The starting design was a 93-residue minibinder directed at the DNA mismatch repair protein MutT from Vibrionaceae. All structures and binding changes described here were computed, and none was confirmed by measurement.

Target sequence: MGPRISVRAVFYNQDHILLCKHQDERGFWYITPGGGVEHGETLEDTFHRELMEEIGLKATMGDVLCIRDLISDRSPTPYLPEHFHQIEIFVEGKTPNFINTASKLDPAQIGYEWVPLERLDNILFFPAELVEMFKNREFSTIYQGHKL

Starting binder sequence: SKEEDIEFVISFLKSFLDILDQIPSEELDQAKLYSEMSLKVIEKDGEKISRRRLRNLPRFLVKRYQPMIAKLSPELGERVLKLGEEAEEHFSR

Modelled complex:
């Protein structure tokens, strides 16, 4: 089985970033909206499908902001399963229009919220290895490789 | 051995959390949350985590949070550096 490819949407509104909020035995944790590319989908198809499913959101996909390798066998984070391998493609999200209640949530997802960028160091934010880049809105290098 | 690696990382996390508890600052909220989550996962499923991943966790915590800790308490920041050195020594054997 080859690696997964996922599309993650990055929406900024002034000093806030849009995150999906989750709750499980780890407590509350936050992740950019998005998900895995399905067979036959372009990245843009995945962007639209996942945003509608997770947060009932219609938006425009902008440029690729960065790409990283997420390889659990090399990751510091113990919550990922062994042999998990994903290429994460972070794309700019533009003109968000919240049309509906989310149509299909993952079991741990309880909602979404605009989170102040200054609060990213006070929460469990994923991708944890890239938090400074997201907090500072600095995407000067597209390919990030595998960050530790 | 795997058991020795797991025991080491659990001890590391407990020591790191003890240091964090000595500094009452919201700036360390994420460090506490991340460390507590990691401890729970390793205590439950440490046997399923490779040695490489067990080694990388102390490295990440020191790299990311030691500067914040040192800014708030130079003494405790130095203790975190020492914990990091102990971790590197353990995993180099």
């Amino acid at each position: 089985m080859g690696p997964r490819i996922s599309v993650r949407a990055v929406f900024y509104n002034q000093d806030h970033i849009l995150l999906c909020k989750h709750q499980d035995e780890r407590g509350f944790w936050y992740i950019t909206p998005g998900g895995g590319v399905e067979h036959g989908e372009t990245l843009e198809d995945t962007f639209h499908r996942e945003l509608m499913e997770e947060i009932g959101l219609k938006a425009t996909m902008g440029d690729v902001l960065c790409i990283r390798d997420l390889i659990s066998d090399r990751s510091p984070t113990p919550y990922l399963p062994e042999h998990f391998h994903q290429i994460e493609i972070f794309v700019e999200g533009k003109t968000p229009n919240f049309i509906n209640t989310a149509s299909k949530l993952d079991p741990a997802q309880i909602g979404y919220e605009w989170v102040p960028l200054e609060r990213l160091d006070n929460i469990l934010f994923f991708p944890a290895e890239l938090v400074e880049m997201f907090k500072n809105r600095e995407f000067s290098t597209i390919y990030q490789g595998h960050k530790l | 051995s795997k058991e020795e690696d797991i025991e080491f990382v659990i001890s590391f996390l407990k020591s790191f959390l003890d240091i964090l508890d000595q500094i009452p600052s919201e700036e360390l909220d994420q460090a506490k949350l991340y460390s507590e989550m990691s401890l729970k996962v390793i205590e439950k499923d440490g046997e399923k985590i490779s040695r490489r991943r067990l080694r990388n966790l102390p490295r990440f915590l020191v790299k990311r949070y030691q500067p914040m800790i040192a800014k708030l308490s130079p003494e405790l920041g130095e203790r975190v550096l020492k914990l990091g050195e102990e971790a590197e020594e353990h995993f180099s054997r």

The binder rested mainly on target loops, using its second and third helices. On helix 2, Gln30, Leu33 and Tyr34 met the target around Leu120 to Leu124, while Met37 and Val41 lay against target Arg26, Pro78 and Tyr79. On helix 3, Arg53, Asn56 and Phe60 followed the target loop from Ser72 to Glu82, and Arg64 formed salt bridges with target Asp121 and Glu132.

## Step 1: S50T

Binder Ser50, in the loop between these helices, made a backbone hydrogen bond with target Glu82. Substituting threonine was predicted to leave binding essentially unchanged. Thr50 only grazed Glu82, and its extra methyl group apparently offered no net benefit. The starting design was kept.

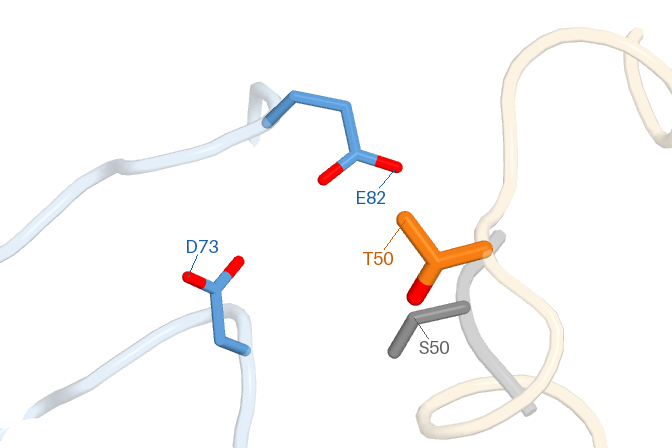
S50T beside target Asp73 and Glu82, with the old side chain gray, the new one orange and target residues blue. Dashes in these pictures mark polar contacts in a single prediction; the description keeps to bonds found in a majority of the models.

## Step 2: Y34D

Tyr34, on binder helix 2, lay against target Thr77, Leu124 and Ala128. Aspartate here was predicted to impair binding, and was not retained. The new residue could not be placed reliably, but a short, charged side chain would probably cover this largely nonpolar patch poorly.

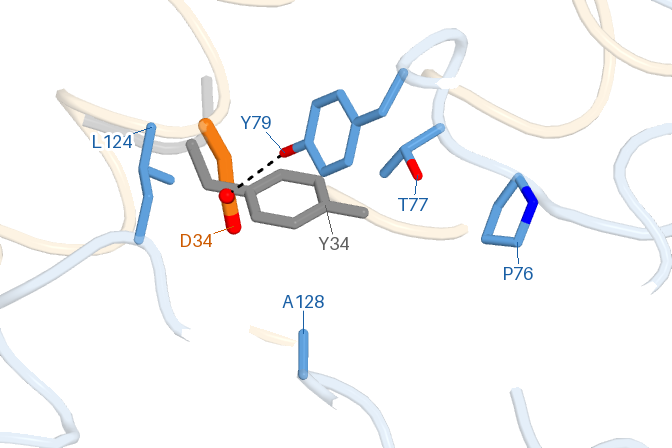
Y34D with target Pro76, Thr77, Tyr79, Leu124 and Ala128.

## Step 3: M37F

One helical turn along, binder Met37 touched target Arg26 and Tyr79. Phenylalanine was predicted to improve binding, making this the best design so far. Its ring kept those partners and also reached target Gly27, Trp29, Pro78 and Leu124, while binder Tyr34 gained a hydrogen bond to the backbone of target Pro76. A broad, rigid ring likely filled this hydrophobic recess better than slender methionine.

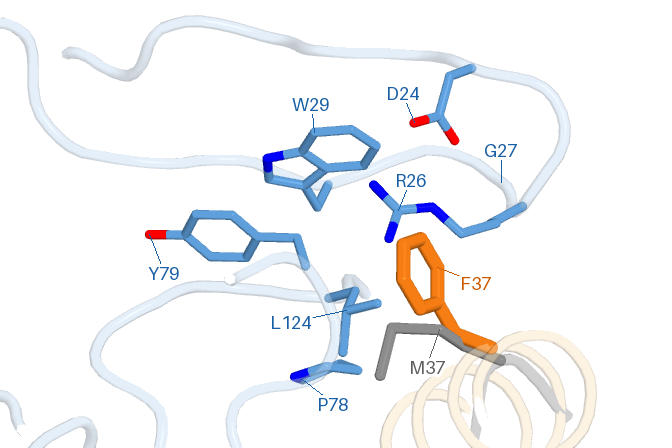
M37F among target Asp24, Arg26, Gly27, Trp29, Pro78, Tyr79 and Leu124.

## Step 4: S50G/F60W

Binder Ser50 now hydrogen-bonded to target Glu82 and the Asp73 backbone, and Phe60 on helix 3 contacted target Pro76, Glu129 and Leu148. The pair of substitutions was predicted to impair binding and was dropped. Gly50 lost the Asp73 bond, and Trp60 traded Glu129 for Ala128. A looser loop or an oversized ring could have been responsible.

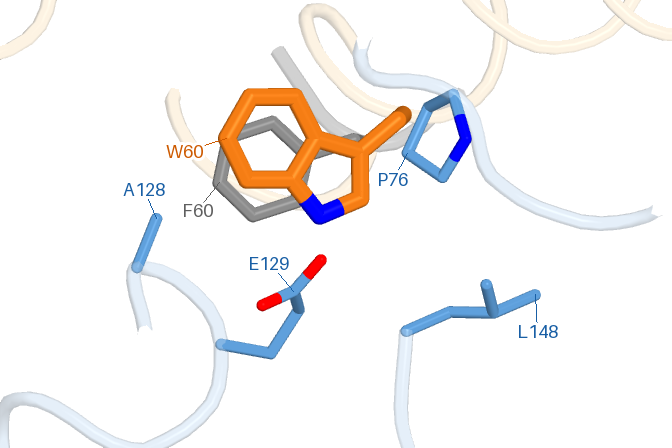
F60W with target Pro76, Ala128, Glu129 and Leu148.

## Step 5: F37D/I49R/R52H

In the best design so far, Phe37 filled its recess, Ile49 touched target Glu82, and Arg52 lay against the like-charged target Arg74. Replacing all three was predicted to impair binding severely, so they stayed. Asp37 held on only to Tyr79, Arg49 hydrogen-bonded to the target's Pro78 backbone, and His52 merely brushed target Asp73. Loss of the ring was a plausible cause, though it was not tested alone.

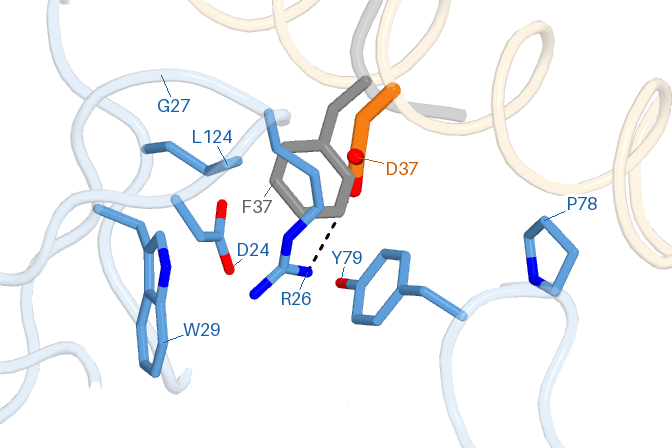
F37D among target Asp24, Arg26, Gly27, Trp29, Pro78, Tyr79 and Leu124.

## Step 6: Q30E

Binder Gln30 hydrogen-bonded to the backbone of target Leu120 and Ile123 and rested against Asp121. Despite its similar shape, glutamate was predicted to impair binding sharply and was rejected. Only a main-chain bond with Asp121 survived. Glutamate lacks the amide NH2 that can donate to backbone carbonyls, and its charge was probably unwelcome near Asp121.

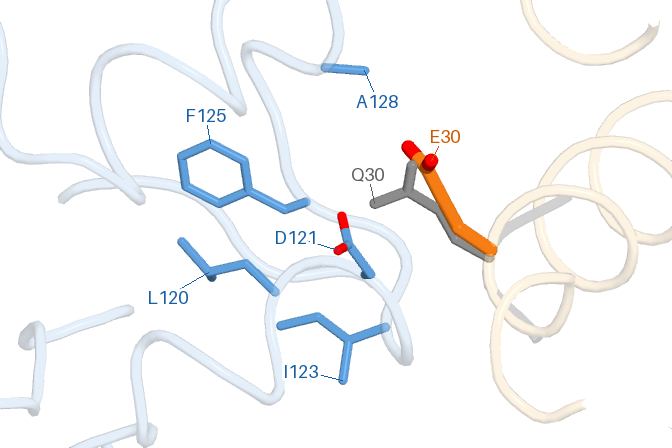
Q30E with target Leu120, Asp121, Ile123, Phe125 and Ala128.

## Step 7: Y34R/R53W

Binder Tyr34 contacted target Pro76, Pro78, Leu124 and Phe126. Binder Arg53 bonded to the backbone of target Ser72, Ser75, Thr77 and Leu80 and paired with Glu82. Together, the substitutions were predicted to impair binding greatly and were discarded. Neither new residue had a dependable placement. Putting charge on a nonpolar patch and a bulky ring in a polar site may both have hurt.

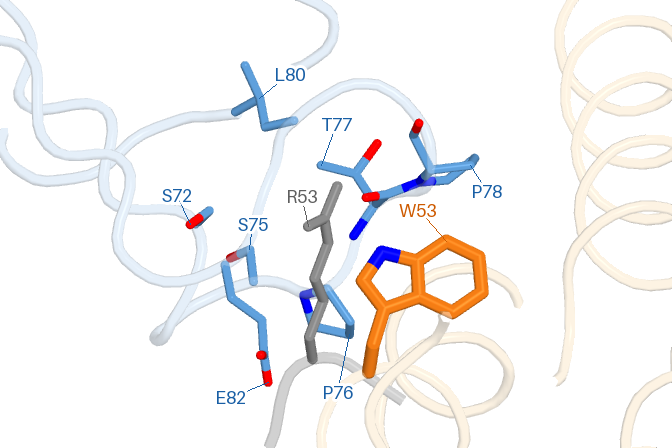
R53W with target Ser72, Ser75, Pro76, Thr77, Pro78, Leu80 and Glu82.

## Step 8: Q30L/F37Y/F60Y

This step replaced binder Gln30, with its bonds to the target backbone, and added hydroxyls to Phe37 in the recess and Phe60 beside target Pro76. The combination was predicted to impair binding and was set aside. Leu30 touched target Leu124 and Val131 but lost the bonds to Leu120 and Ile123. Tyr37 gained a hydrogen bond to target Asp24 while losing Pro78, and Tyr60 kept the old partners. The new contacts perhaps failed to repay the lost glutamine bonds.

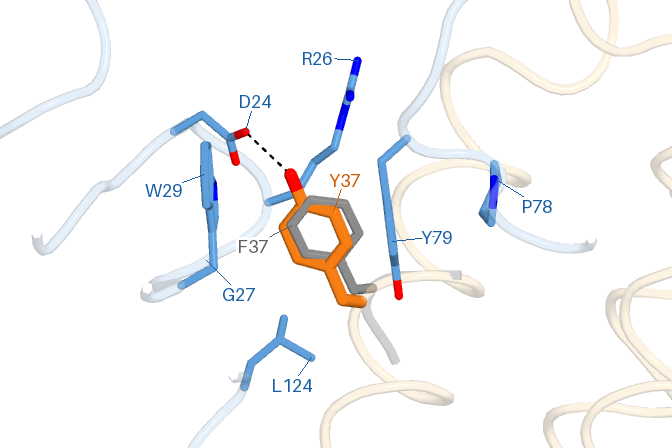
F37Y among target Asp24, Arg26, Gly27, Trp29, Pro78, Tyr79 and Leu124.

## Step 9: L33I

Binder Leu33 leaned on target Ile123. Its isomer isoleucine was predicted to impair binding drastically, so leucine remained. Ile33 only skimmed target Asn122, Ile123 and Leu124, and nearby binder Tyr34 and Phe37 lost contacts. Branching closer to the backbone may have disturbed the seating of helix 2, though the contacts hardly explained so large an effect.

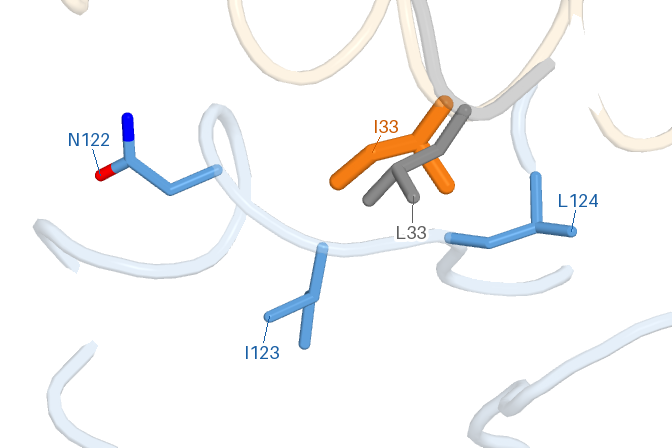
L33I beside target Asn122, Ile123 and Leu124.

## Step 10: E26R/E27F/Q30L

Just before helix 2, binder Glu26 bonded through its backbone to target Asn122, and Glu27 lightly touched target Asp121 and Asn122. Changing both along with the hydrogen-bonding Gln30 was predicted to impair binding severely, and none was kept. Binder Arg26 preserved the backbone bond, Phe27 found no stable partner, and Leu30 again lost the bonds to target Leu120 and Ile123. That loss likely contributed, but the larger penalty than in step 8 could not be assigned to one substitution.

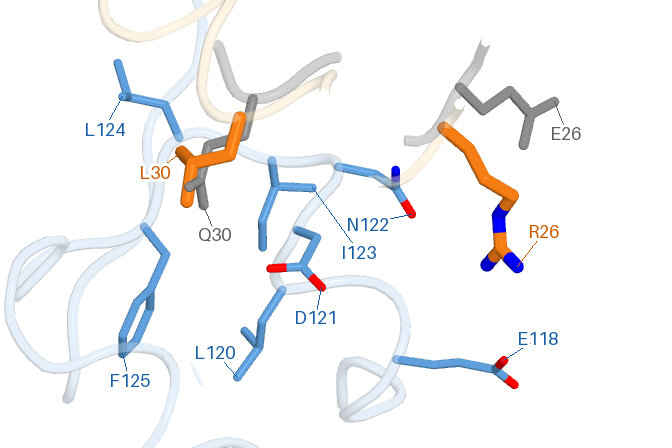
Q30L and E26R near target Glu118 and Leu120 through Phe125.

## Step 11: V41T/R52L

Binder Val41 touched target Pro78, and binder Arg52 still lay against target Arg74. These substitutions were predicted to improve binding and, joining M37F, gave the best design so far. Thr41 hydrogen-bonded to target Arg26, while Leu52 kept contact with Arg74 without a positive charge. The new bond, the relief of repulsion, or both may have helped.

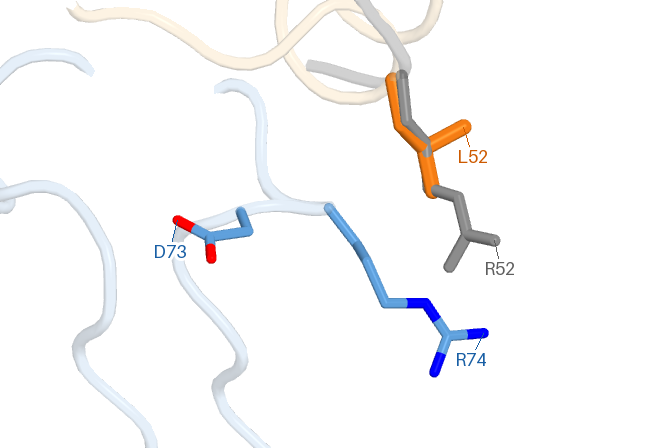
R52L beside target Asp73 and Arg74.

## Step 12: N56Q/L57N/F60Y

On binder helix 3, Asn56 bonded to the backbone of target Arg74, Leu57 touched target Pro76, and Phe60 covered target Pro76, Ala128, Glu129 and Leu148. The triple substitution was predicted to impair binding heavily and was abandoned. Placement was uncertain for all three new residues. Lengthening the amide or adding polarity around Pro76 might have spoiled the fit.

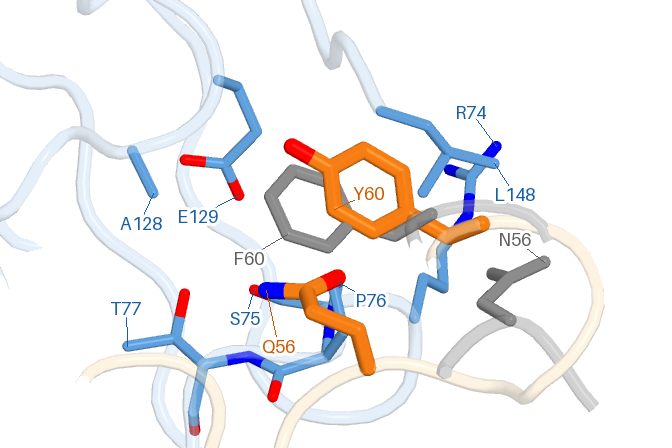
F60Y and N56Q, laid onto the earlier design's pose, with target Arg74 through Thr77, Ala128, Glu129 and Leu148.

## Step 13: E27S/E36Q/I49M

Binder Glu27 grazed target Asp121, Glu36 had no lasting target contact, and Ile49 touched target Glu82. The three substitutions were predicted to improve binding and entered the best design so far. Their own contacts hardly changed and did not explain the gain. Elsewhere, binder Thr41 reached target Pro78, Lys48 reached Glu82 and Arg53 regained a bond to Ser72, although Ser50 lost its bond to Glu82. Removing negative charge may have suited the target's acidic residues.

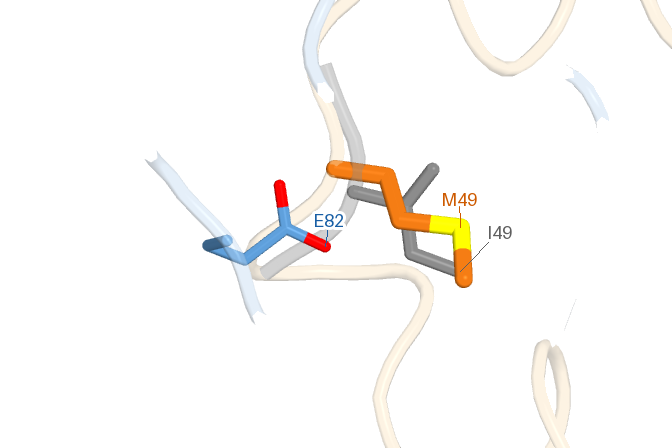
I49M beside target Glu82.

## Step 14: R53L

Binder Arg53 held the target loop through hydrogen bonds to its backbone and a salt bridge with Glu82. Leucine was predicted to impair binding profoundly and was not adopted. It made only glancing contacts along the loop. Like tryptophan in step 7, it lacked the charged guanidinium group that probably let arginine engage several backbone carbonyls at once.

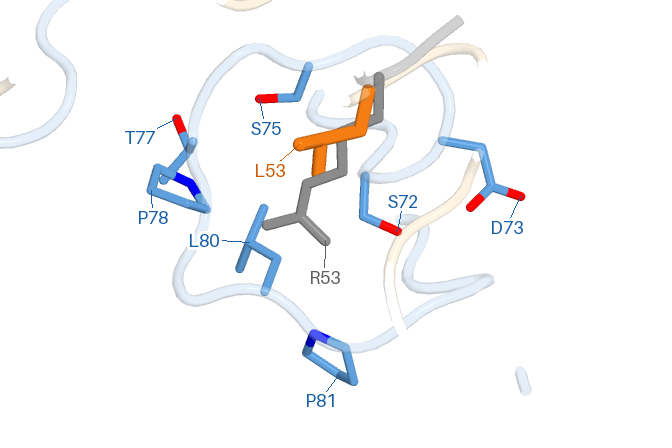
R53L with target Ser72, Asp73, Ser75, Thr77, Pro78, Leu80 and Pro81.

## Step 15: E26S/T41Y

Binder Glu26 made its backbone bond to target Asn122, and Thr41 bonded to target Arg26 and touched Pro78. This pair was predicted to impair binding and was left out. Ser26 kept the backbone bond. Tyr41 lay against Arg26 and bonded to target Glu82, but gave up both the Arg26 hydrogen bond and the Pro78 contact, suggesting that a small side chain fitted better.

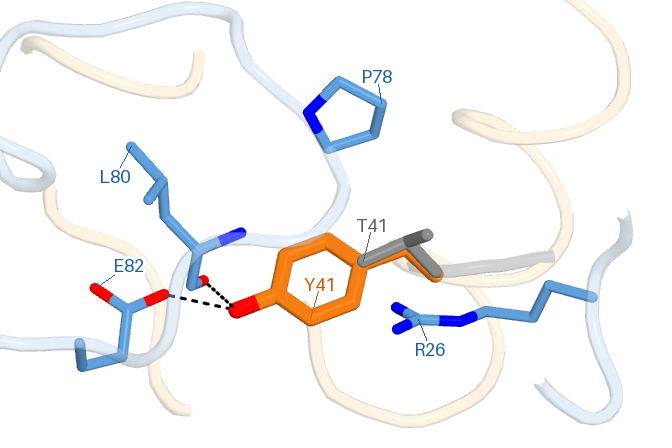
T41Y with target Arg26, Pro78, Leu80 and Glu82.

## What the predictions favored

The best design overall came from step 13 and carried E27S/E36Q/M37F/V41T/I49M/R52L. It was predicted to bind far better than the start, with a confidently modelled interface.

Final binder sequence: SKEEDIEFVISFLKSFLDILDQIPSESLDQAKLYSQFSLKTIEKDGEKMSRLRLRNLPRFLVKRYQPMIAKLSPELGERVLKLGEEAEEHFSR

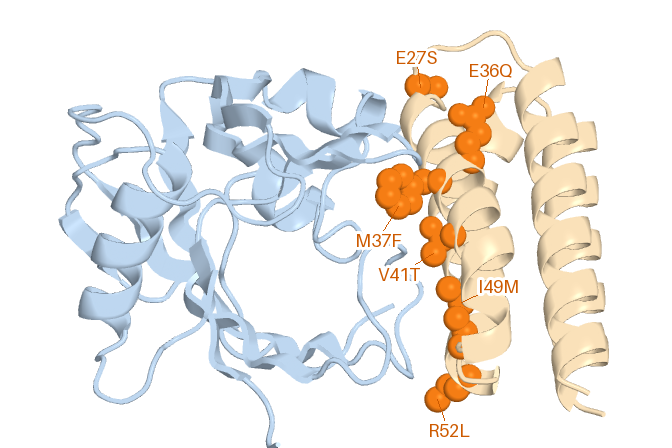
The final complex, with the target pale blue, the binder pale orange and side chains that differ from the start as orange spheres.

The predictions favored a binder that combined hydrogen bonds to the target's backbone with well-fitted hydrophobic side chains. The key polar residues were Gln30, an amide facing target Leu120 and Ile123, and Arg53, a charged donor for the loop from Ser72 to Glu82. Between them, the target preferred leucine at binder position 33, tyrosine at 34 and phenylalanine at 37, the last being the only predicted gain isolated to one substitution.

Evidence from combined substitutions more tentatively supported a small hydroxyl side chain at binder position 41, leucine at 52 beside target Arg74, and keeping Asn56, Leu57 and Phe60. Binder Arg64 maintained its salt bridges but was never varied. The predictions argued against acidic residues at binder positions 30, 34 and 37, isoleucine at 33, and nonpolar replacements for Gln30 or Arg53.